# Reshaping a nanobody interface against a Streptomyces STAS domain protein

The starting design was a 118-residue nanobody set against a helix and a neighbouring strand of its target, a STAS domain-containing protein from Streptomyces. Every structure and every effect on binding described here was computed rather than measured.

Target sequence: MLLSHLFDGGVLIVRLHEGLDVGTRGAAVWEFEALLGSYRPRTVVMELPPAAGAAVVSTVLRAERLCRAAGASLALVARHLSEAQGALRSHGLEVHATASQAIQSVESARSDADRDAAAA

Starting nanobody: EVQLVESGGGLVQPGGSLTLSCAASGFTFRIAIMAWYRQAPGKKRELVAGVSRDGRKVYMDSVKGRFTISRDNAKNSVYLQMNSLRAEDTAVYYCAARLLAPYSTYYWGQGTLVTVSS

This is the structural model for those sequences.
């Protein structure tokens, strides 16, 4: 399988597996979109595989667009150094070392946005 | 007690057609993601086609335009129509279900053999 997931408390955690390459990324994006539609999460945490390359980068960028369209926040986790981290950061995406850090970053940003919206 | 039972495999000549069926039981079918996988000797099991609860479909590139996945929620069944069969389509075909639970759970059928040969 190309990805696995856990859903709890409005947070969808998706782990991308090492089998993700140029030939399989379309199926991975399709599966991710199905999970978004089924769970409608507030927050998505996406964990990159250890040896993430260009196929992973393109998958994450498509996932980010899908999250924006669905009103979900996306946070990224990478436990290992890879070229994917630099490429993703160059597209303005933060990559965290742990899921806890990723969730905290997104929840803090969402809380700030909620306060701003309420200030009318 | 989840059961996935494939049928419809067999021997067919190149250019021929087969319809695979998968009867499902032991779970809420209409909300599961259903798929067909295949495994040829010496190769990894690969996704052939998938269909989401919403009816969205995906196909591997080599079967697009030749294979069609469909589901019938009233009959708890998923189908794979295979047209214009080629020798490289020879494999054991597996029905698969992803259940929507707190975490990923996948179930597999026993497989049905498709042989494309002159």
């Amino acid at each position: 399988m190309l990805l696995s997931h856990l859903f709890d408390g409005g947070v969808l955690i998706v782990r991308l597996h090492e089998g993700l390459d140029v030939g399989t990324r379309g199926a991975a994006v399709w599966e991710f979109e199905a999970l978004l539609g089924s769970y409608r999460p507030r927050t998505v945490v996406m964990e990159l595989p250890p040896a993430a390359g260009a196929a992973v980068v393109s998958t994450v960028l498509r996932a980010e667009r899908l999250c924006r369209a669905a009103g979900a926040s996306l946070a990224l986790v990478a436990r290992h150094l890879s070229e994917a981290q630099g490429a993703l950061r160059s597209h303005g995406l933060e990559v965290h070392a742990t899921a806890s850090q990723a969730i905290q970053s997104v929840e803090s940003a969402r809380s700030d946005a909620d306060r701003d919206a309420a200030a009318a | 007690e989840v059961q996935l039972v494939e049928s419809g495999g067999g021997l067919v000549q190149p250019g021929g057609s087969l319809t695979l069926s998968c009867a499902a039981s032991g779970f809420t079918f209409r909300i599961a993601i259903m798929a067909w996988y295949r495994q040829a000797p010496g190769k990894k099991r690969e996704l052939v086609a998938g269909v989401s609860r919403d009816g969205r479909k995906v196909y591997m590139d080599s079967v697009k335009g030749r294979f069609t996945i469909s589901r019938d929620n009233a009959k708890n069944s998923v189908y794979l129509q295979m047209n214009s069969l080629r020798a490289e389509d020879t494999a054991v075909y597996y029905c698969a279900a992803r259940l929507l639970a707190p975490y990923s759970t996948y179930y597999w059928g026993q497989g049905t053999l498709v042989t494309v040969s002159s």

Residues are numbered sequentially along each chain, not by an antibody scheme.

On the target's helix, W30 lay against the binder's I33 and V58, while E33 formed a salt bridge with binder R56. The binder's CDR3 loop followed the target strand from L3 to F7 and also reached the helix at E31 and Y39. Binder Y37, Y106 and W108 gathered around target M1. Each round applied one or more swaps to the best design so far, called the incumbent.

## Round 1: R98Y

Under R98Y, predicted binding to the target was worse. This CDR3 arginine had formed a salt bridge with target E31 and hydrogen bonds to target H5 and the L3 backbone. With tyrosine, the nanobody could not be placed reliably, which suggested that the starting design depended on this link between helix and strand. R98 stayed.

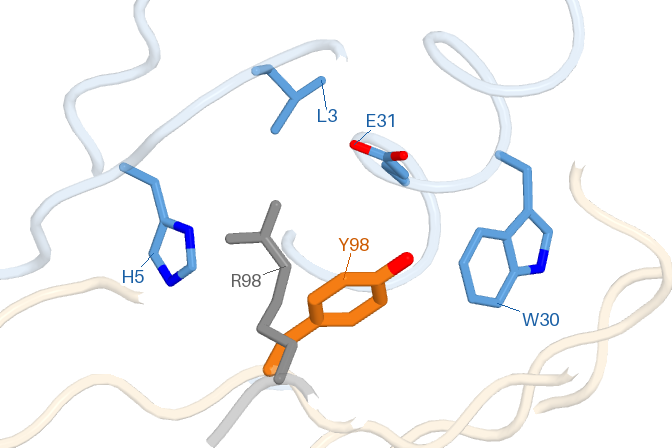
R98Y beside target L3, H5, W30 and E31, with the old side chain in gray, the new one in orange and target residues in blue. Each close-up shows one of several predicted models, with close polar atoms joined by dashes; the description keeps to bonds found in a majority of the models.

## Round 2: Y106T

Y106T was predicted to reduce affinity. The CDR3 tyrosine had rested against target M1, and the variant had no dependable binding position. A short threonine probably could not replace the broad surface that a ring offers methionine. The swap was dropped.

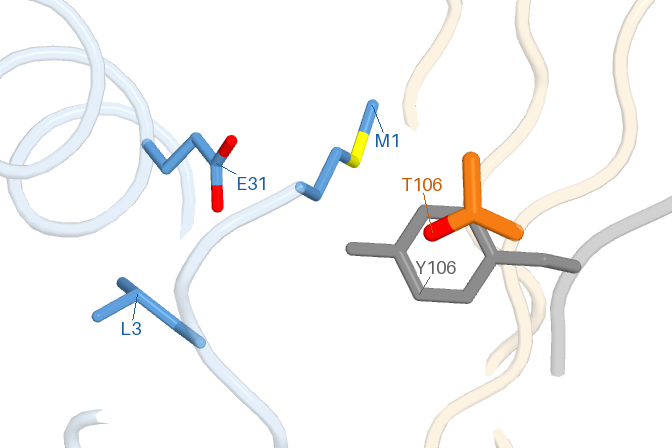
Y106T with target M1, L3 and E31.

## Round 3: P102L

P102L came out a loser for modelled binding. The backbone of this CDR3 proline had hydrogen-bonded to that of target F7, but the variant's placement was uncertain. Leucine can make the same bond, so proline's contribution may have been to restrain the loop. P102 was retained.

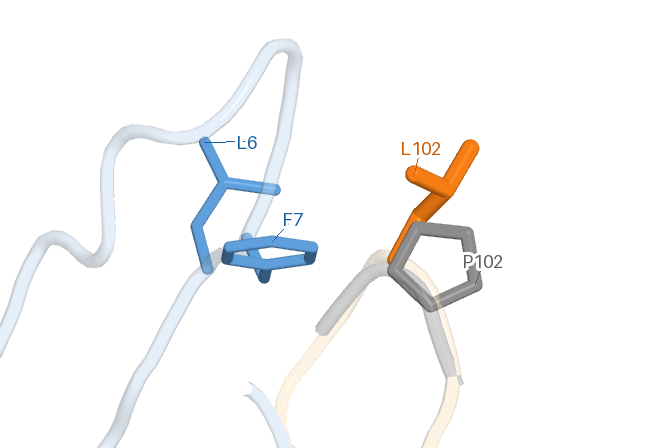
P102L with target L6 and F7.

## Round 4: V58I

For V58I, the computed strength of binding stayed about the same. Valine and isoleucine at this CDR2 position both leaned on target W30, and the extra carbon reached no new partner. The incumbent was unchanged.

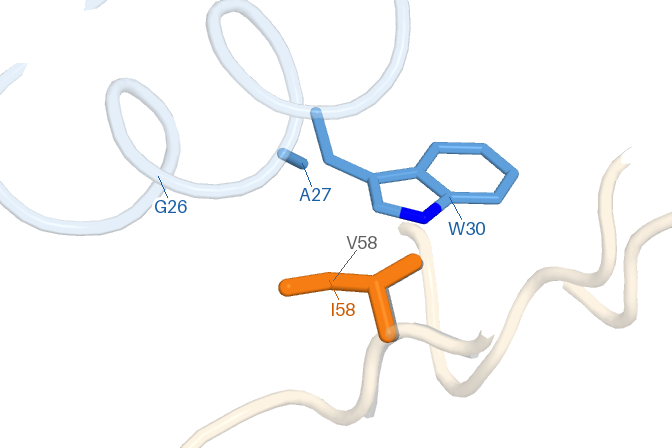
V58I with target G26, A27 and W30.

## Round 5: R56S

With R56S in place, the binder was predicted to roughly match the incumbent. The CDR2 arginine's salt bridge to target E33 disappeared, and serine only grazed target W30. The bridge apparently added little, as often happens when water competes for the charges. With no gain to adopt, R56 remained.

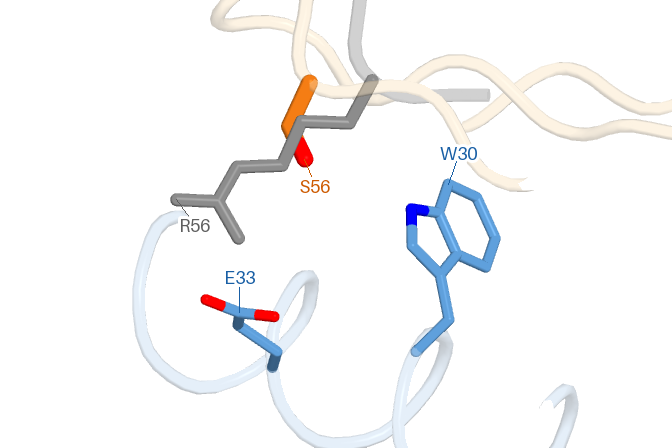
R56S with target W30 and E33.

## Round 6: G50N

G50N underperformed the incumbent in the prediction. The CDR2 glycine had made only glancing contact with target W30, and no convincing complex emerged with asparagine. There may have been too little room for a polar side chain beside the indole ring. Glycine was kept.

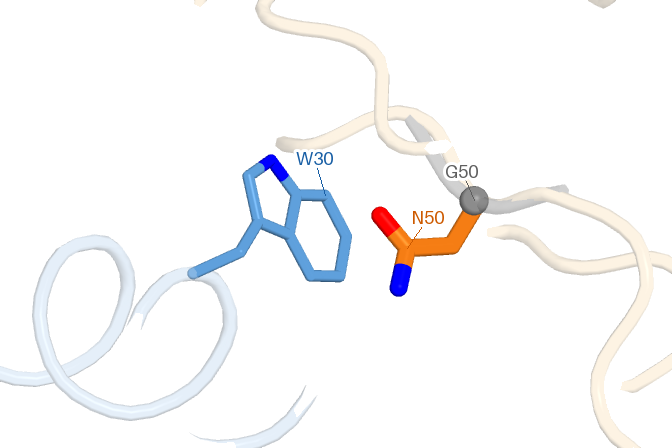
G50N, laid onto the earlier design's pose, beside target W30.

## Round 7: V58F

Under V58F, modelled binding was better. Where valine in CDR2 had met only target W30, phenylalanine also covered G26 and A27, about a helical turn away. Elsewhere, binder framework residue L47 settled against target W30, and binder Y37 gained a hydrogen bond to target E31.

Glycine and alanine leave a shallow patch on a helix, which a flat ring could plausibly fill where isoleucine had fallen short. This variant became the incumbent.

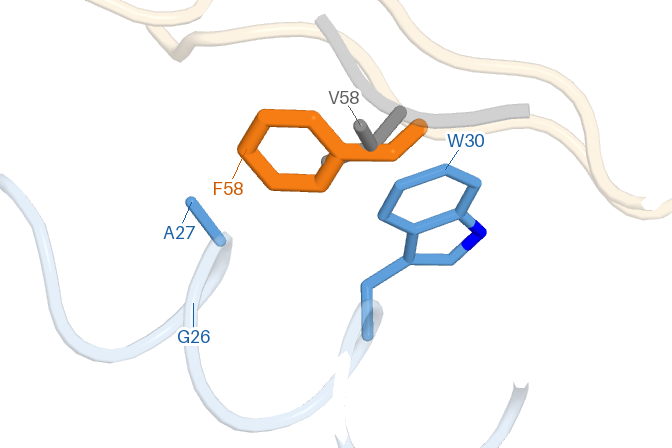
V58F with target G26, A27 and W30.

## Round 8: S104G

S104G was computed to be roughly neutral for affinity. Glycine preserved this CDR3 position's backbone pairing with target H5, but lost serine's other hydrogen bonds to H5 and its contact with target S4. Binder Y37 and Y106 also lost hydrogen bonds to target E31 and the L3 backbone, respectively, and binder W108 left target M1. The contacts did not explain why these losses cost so little. S104 stayed.

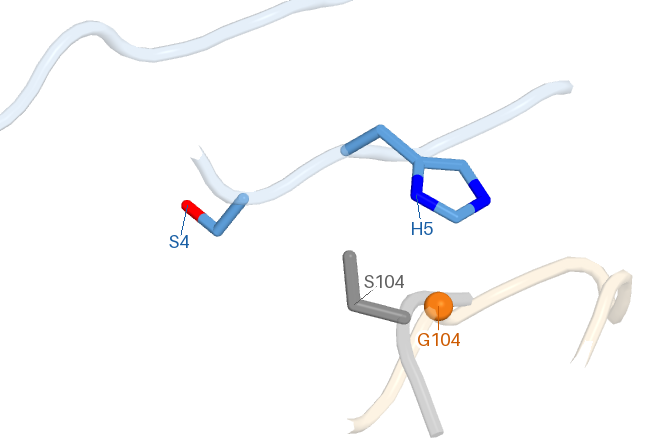
S104G with target S4 and H5.

## Round 9: S52F/K57Y/L100W/P102F

S52F/K57Y/L100W/P102F lost heavily on predicted binding. In CDR2, S52 had brushed target W30 and A34, and K57 had brushed W30. In CDR3, L100 had lain against target S38 and Y39, while P102 paired with the target F7 backbone.

With aromatic residues at all four positions, the nanobody found no reliable fit. Crowding was a plausible cause, as was losing the proline, but no single swap could be blamed. None was kept.

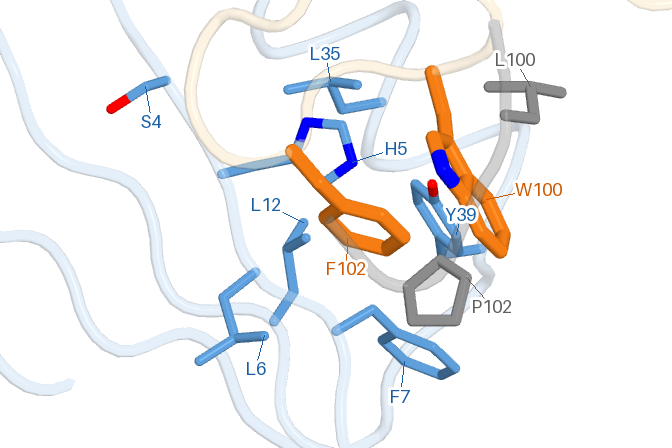
L100W/P102F, laid onto the earlier design's pose, with target residues including H5, L6, F7, L35 and Y39.

## Round 10: R53K/R56K/L99G/T105Y

For R53K/R56K/L99G/T105Y, the expected strength of binding grew. In CDR2, K53 lightly touched target G37 as well as S38, which arginine had already skimmed. K56 preserved the salt bridge to target E33 and made a backbone hydrogen bond with target W30. In CDR3, L99 had lacked a steady partner, whereas G99 just reached target H5 and Y39. Position 105 made no lasting contact before or after.

Binder Y106 exchanged its hydrogen bond to the target L3 backbone for one to E31, and binder S104 lost its side-chain bonds to target H5. These shifts suggested that CDR3 had resettled, although the gain could not be assigned to any one swap. All four were carried forward.

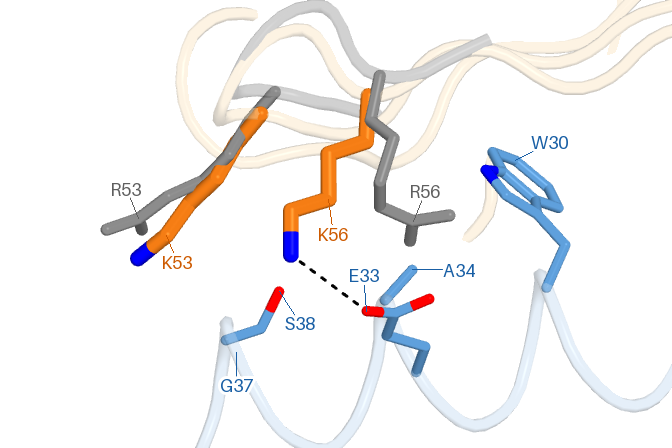
R53K/R56K with target W30, E33, A34, G37 and S38.

## Round 11: K53I/F58L/R98K/S104R

With K53I/F58L/R98K/S104R in place, the binder was predicted to fall far below the incumbent. K53 had been peripheral, but F58 had covered target G26, A27 and W30, R98 had linked target L3 and H5 to E31 and L35, and S104 had paired with target H5. No trustworthy arrangement remained, perhaps because helix and strand contacts were disturbed together. The set was discarded.

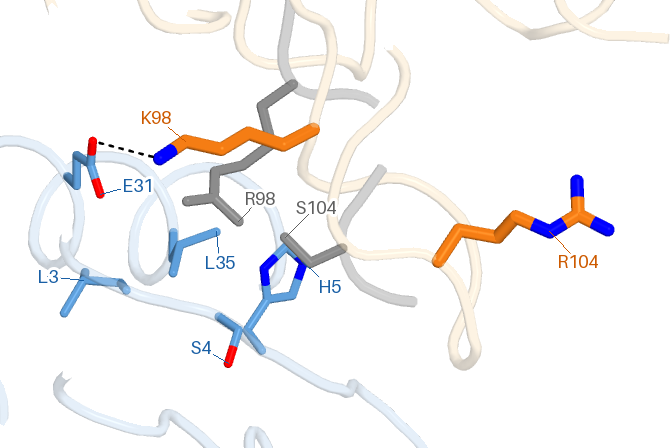
R98K/S104R with target L3, S4, H5, E31 and L35.

## Round 12: I33Y

I33Y underperformed the incumbent by a wide computed margin. This CDR1 isoleucine had fitted against target W30 and A34, and the tyrosine variant could not be positioned with any certainty. The longer ring and its polar tip probably did not suit that compact nonpolar space. I33 remained.

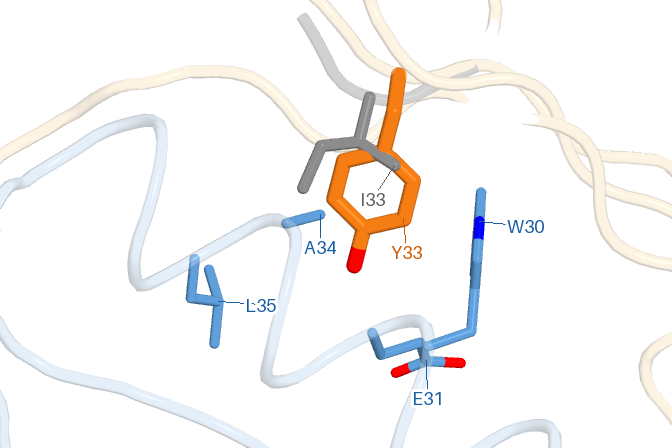
I33Y with target W30, E31, A34 and L35.

## Round 13: F58M

Under F58M, predicted binding was worse. Methionine maintained CDR2's contact with target A27 and W30 but no longer covered G26. A flexible chain seemed a poorer match for this shallow surface than a ring, and the incumbent stood.

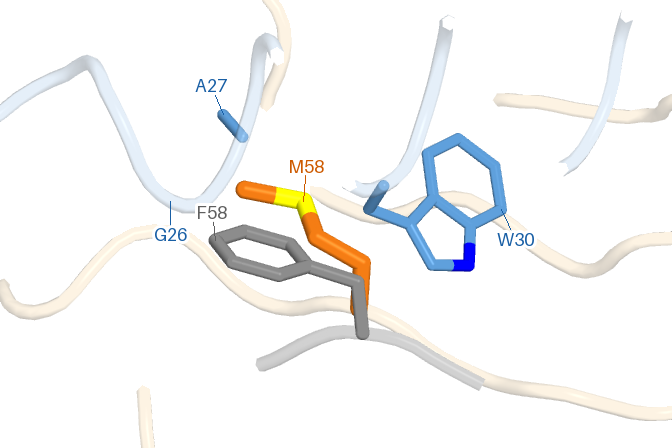
F58M with target G26, A27 and W30.

## Round 14: F58L

F58L lowered the modelled affinity. Leucine likewise met target A27 and W30 while missing G26, and binder L47 lost contact with A27 and W30. A new hydrogen bond from binder K53 to the target G37 backbone evidently did not compensate. Taken with valine, isoleucine and methionine, this suggested that position 58 needed reach and shape as well as hydrophobicity. F58 was retained.

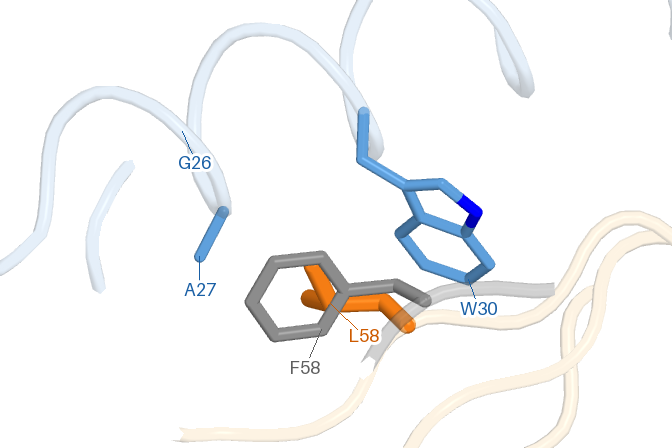
F58L with target G26, A27 and W30.

## Round 15: F58G/R98E/L100I/P102G

F58G/R98E/L100I/P102G was a heavy loser for computed binding. The swaps removed the ring over target G26, A27 and W30, reversed the charge facing target E31, reshaped the side chain against target S38 and Y39, and loosened the backbone beside target F7. Any of these could have contributed to the lack of a well-defined complex. The incumbent was unchanged.

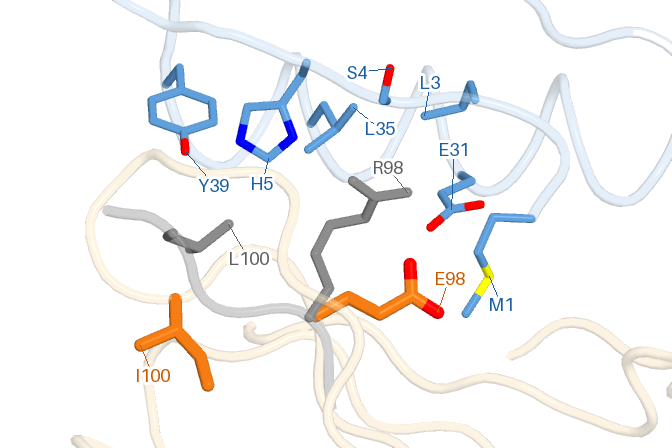
R98E/L100I, laid onto the earlier design's pose, with target residues including L3, H5, E31, L35 and Y39.

## Round 16: R98Y

For R98Y, the predicted strength of binding grew greatly. Tyrosine gave up arginine's salt bridge to target E31 and its hydrogen bonds to target L3 and H5, and lay against E31 and L35 on the helix. Binder S52 closed onto target A34, binder A101 met target Y39, and binder K53 hydrogen-bonded to the target G37 backbone. Binder L47 lost contact with target A27.

The same swap had been unfavorable in round 1, before V58F and R53K/R56K/L99G/T105Y were present. One reading was that F58's broader contact and the bond from binder Y106 to target E31 had made arginine's polar links dispensable, although no variant isolated the cause. The tyrosine design became the incumbent.

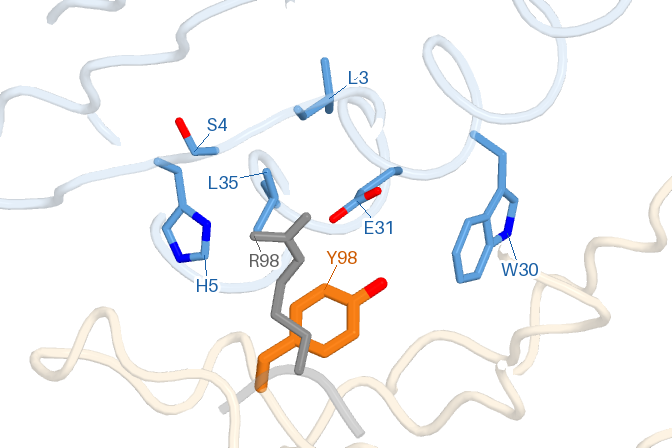
R98Y with target L3, S4, H5, W30, E31 and L35.

## Round 17: G99Q

With G99Q in place, the binder was expected to bind far less well than the incumbent. The CDR3 glycine had only skimmed target S38 and Y39, yet glutamine left the nanobody without a clear placement. Such light contacts did not explain the loss. Earlier designs had accommodated leucine here, so any need for glycine's size or flexibility may have been specific to the remodelled loop. G99 stayed.

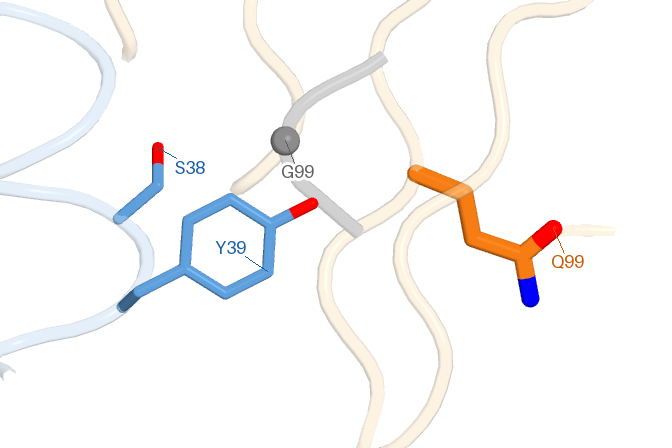
G99Q, laid onto the earlier design's pose, with target S38 and Y39.

## Round 18: Y98E

Y98E greatly underperformed the incumbent in the prediction. Glutamate at this CDR3 position hydrogen-bonded to target H5, but gave up the ring's contacts with target E31 and L35 and brought a negative charge close to E31. Binder I33, S52 and K53 lost their respective contacts with target L35, A34 and G37, while new contacts formed around target S38 and Y39. Charge repulsion and lost packing probably outweighed those gains, and Y98 was kept.

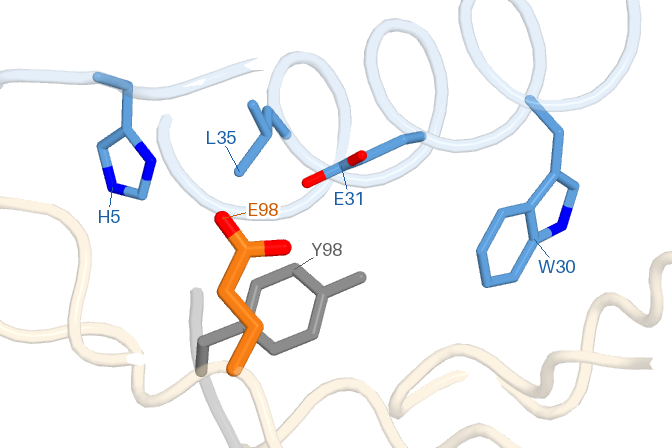
Y98E with target H5, W30, E31 and L35.

## The resulting design

The best design was the one from round 16, carrying R53K/R56K/V58F/R98Y/L99G/T105Y. It was predicted to bind far better than the starting nanobody, through a confidently modelled interface.

Final nanobody: EVQLVESGGGLVQPGGSLTLSCAASGFTFRIAIMAWYRQAPGKKRELVAGVSKDGKKFYMDSVKGRFTISRDNAKNSVYLQMNSLRAEDTAVYYCAAYGLAPYSYYYWGQGTLVTVSS

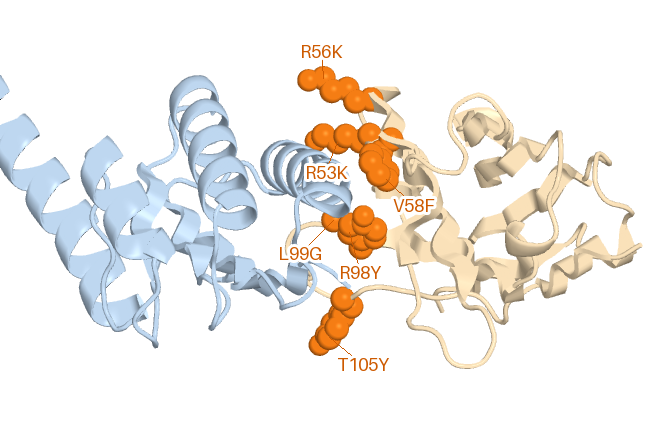
The whole final complex, with the target in pale blue, the binder in pale orange and side chains that differ from the start as orange spheres.

## What this target wants from a binder

The predictions favored close-fitting nonpolar cover along the target helix. At binder position 58, phenylalanine spanned target G26, A27 and W30 better than the aliphatic residues tried. At position 33, isoleucine suited target W30, A34 and L35. At position 98, tyrosine against target E31 and L35 was preferred once the other retained swaps were present, whereas the starting design favored arginine.

Around that core, the favored design kept binder Y106 against target M1 and hydrogen-bonded to E31, with P102 and G99 probably shaping CDR3. Binder positions 56 and 104 were more forgiving, each accepting a smaller residue with little predicted change when tested.

The predictions argued against a negative charge at binder position 98, tyrosine at 33, asparagine at 50, glutamine at 99, and the loss of either the proline at 102 or the ring at 106. They also favored retesting a rejected swap after its surroundings had changed.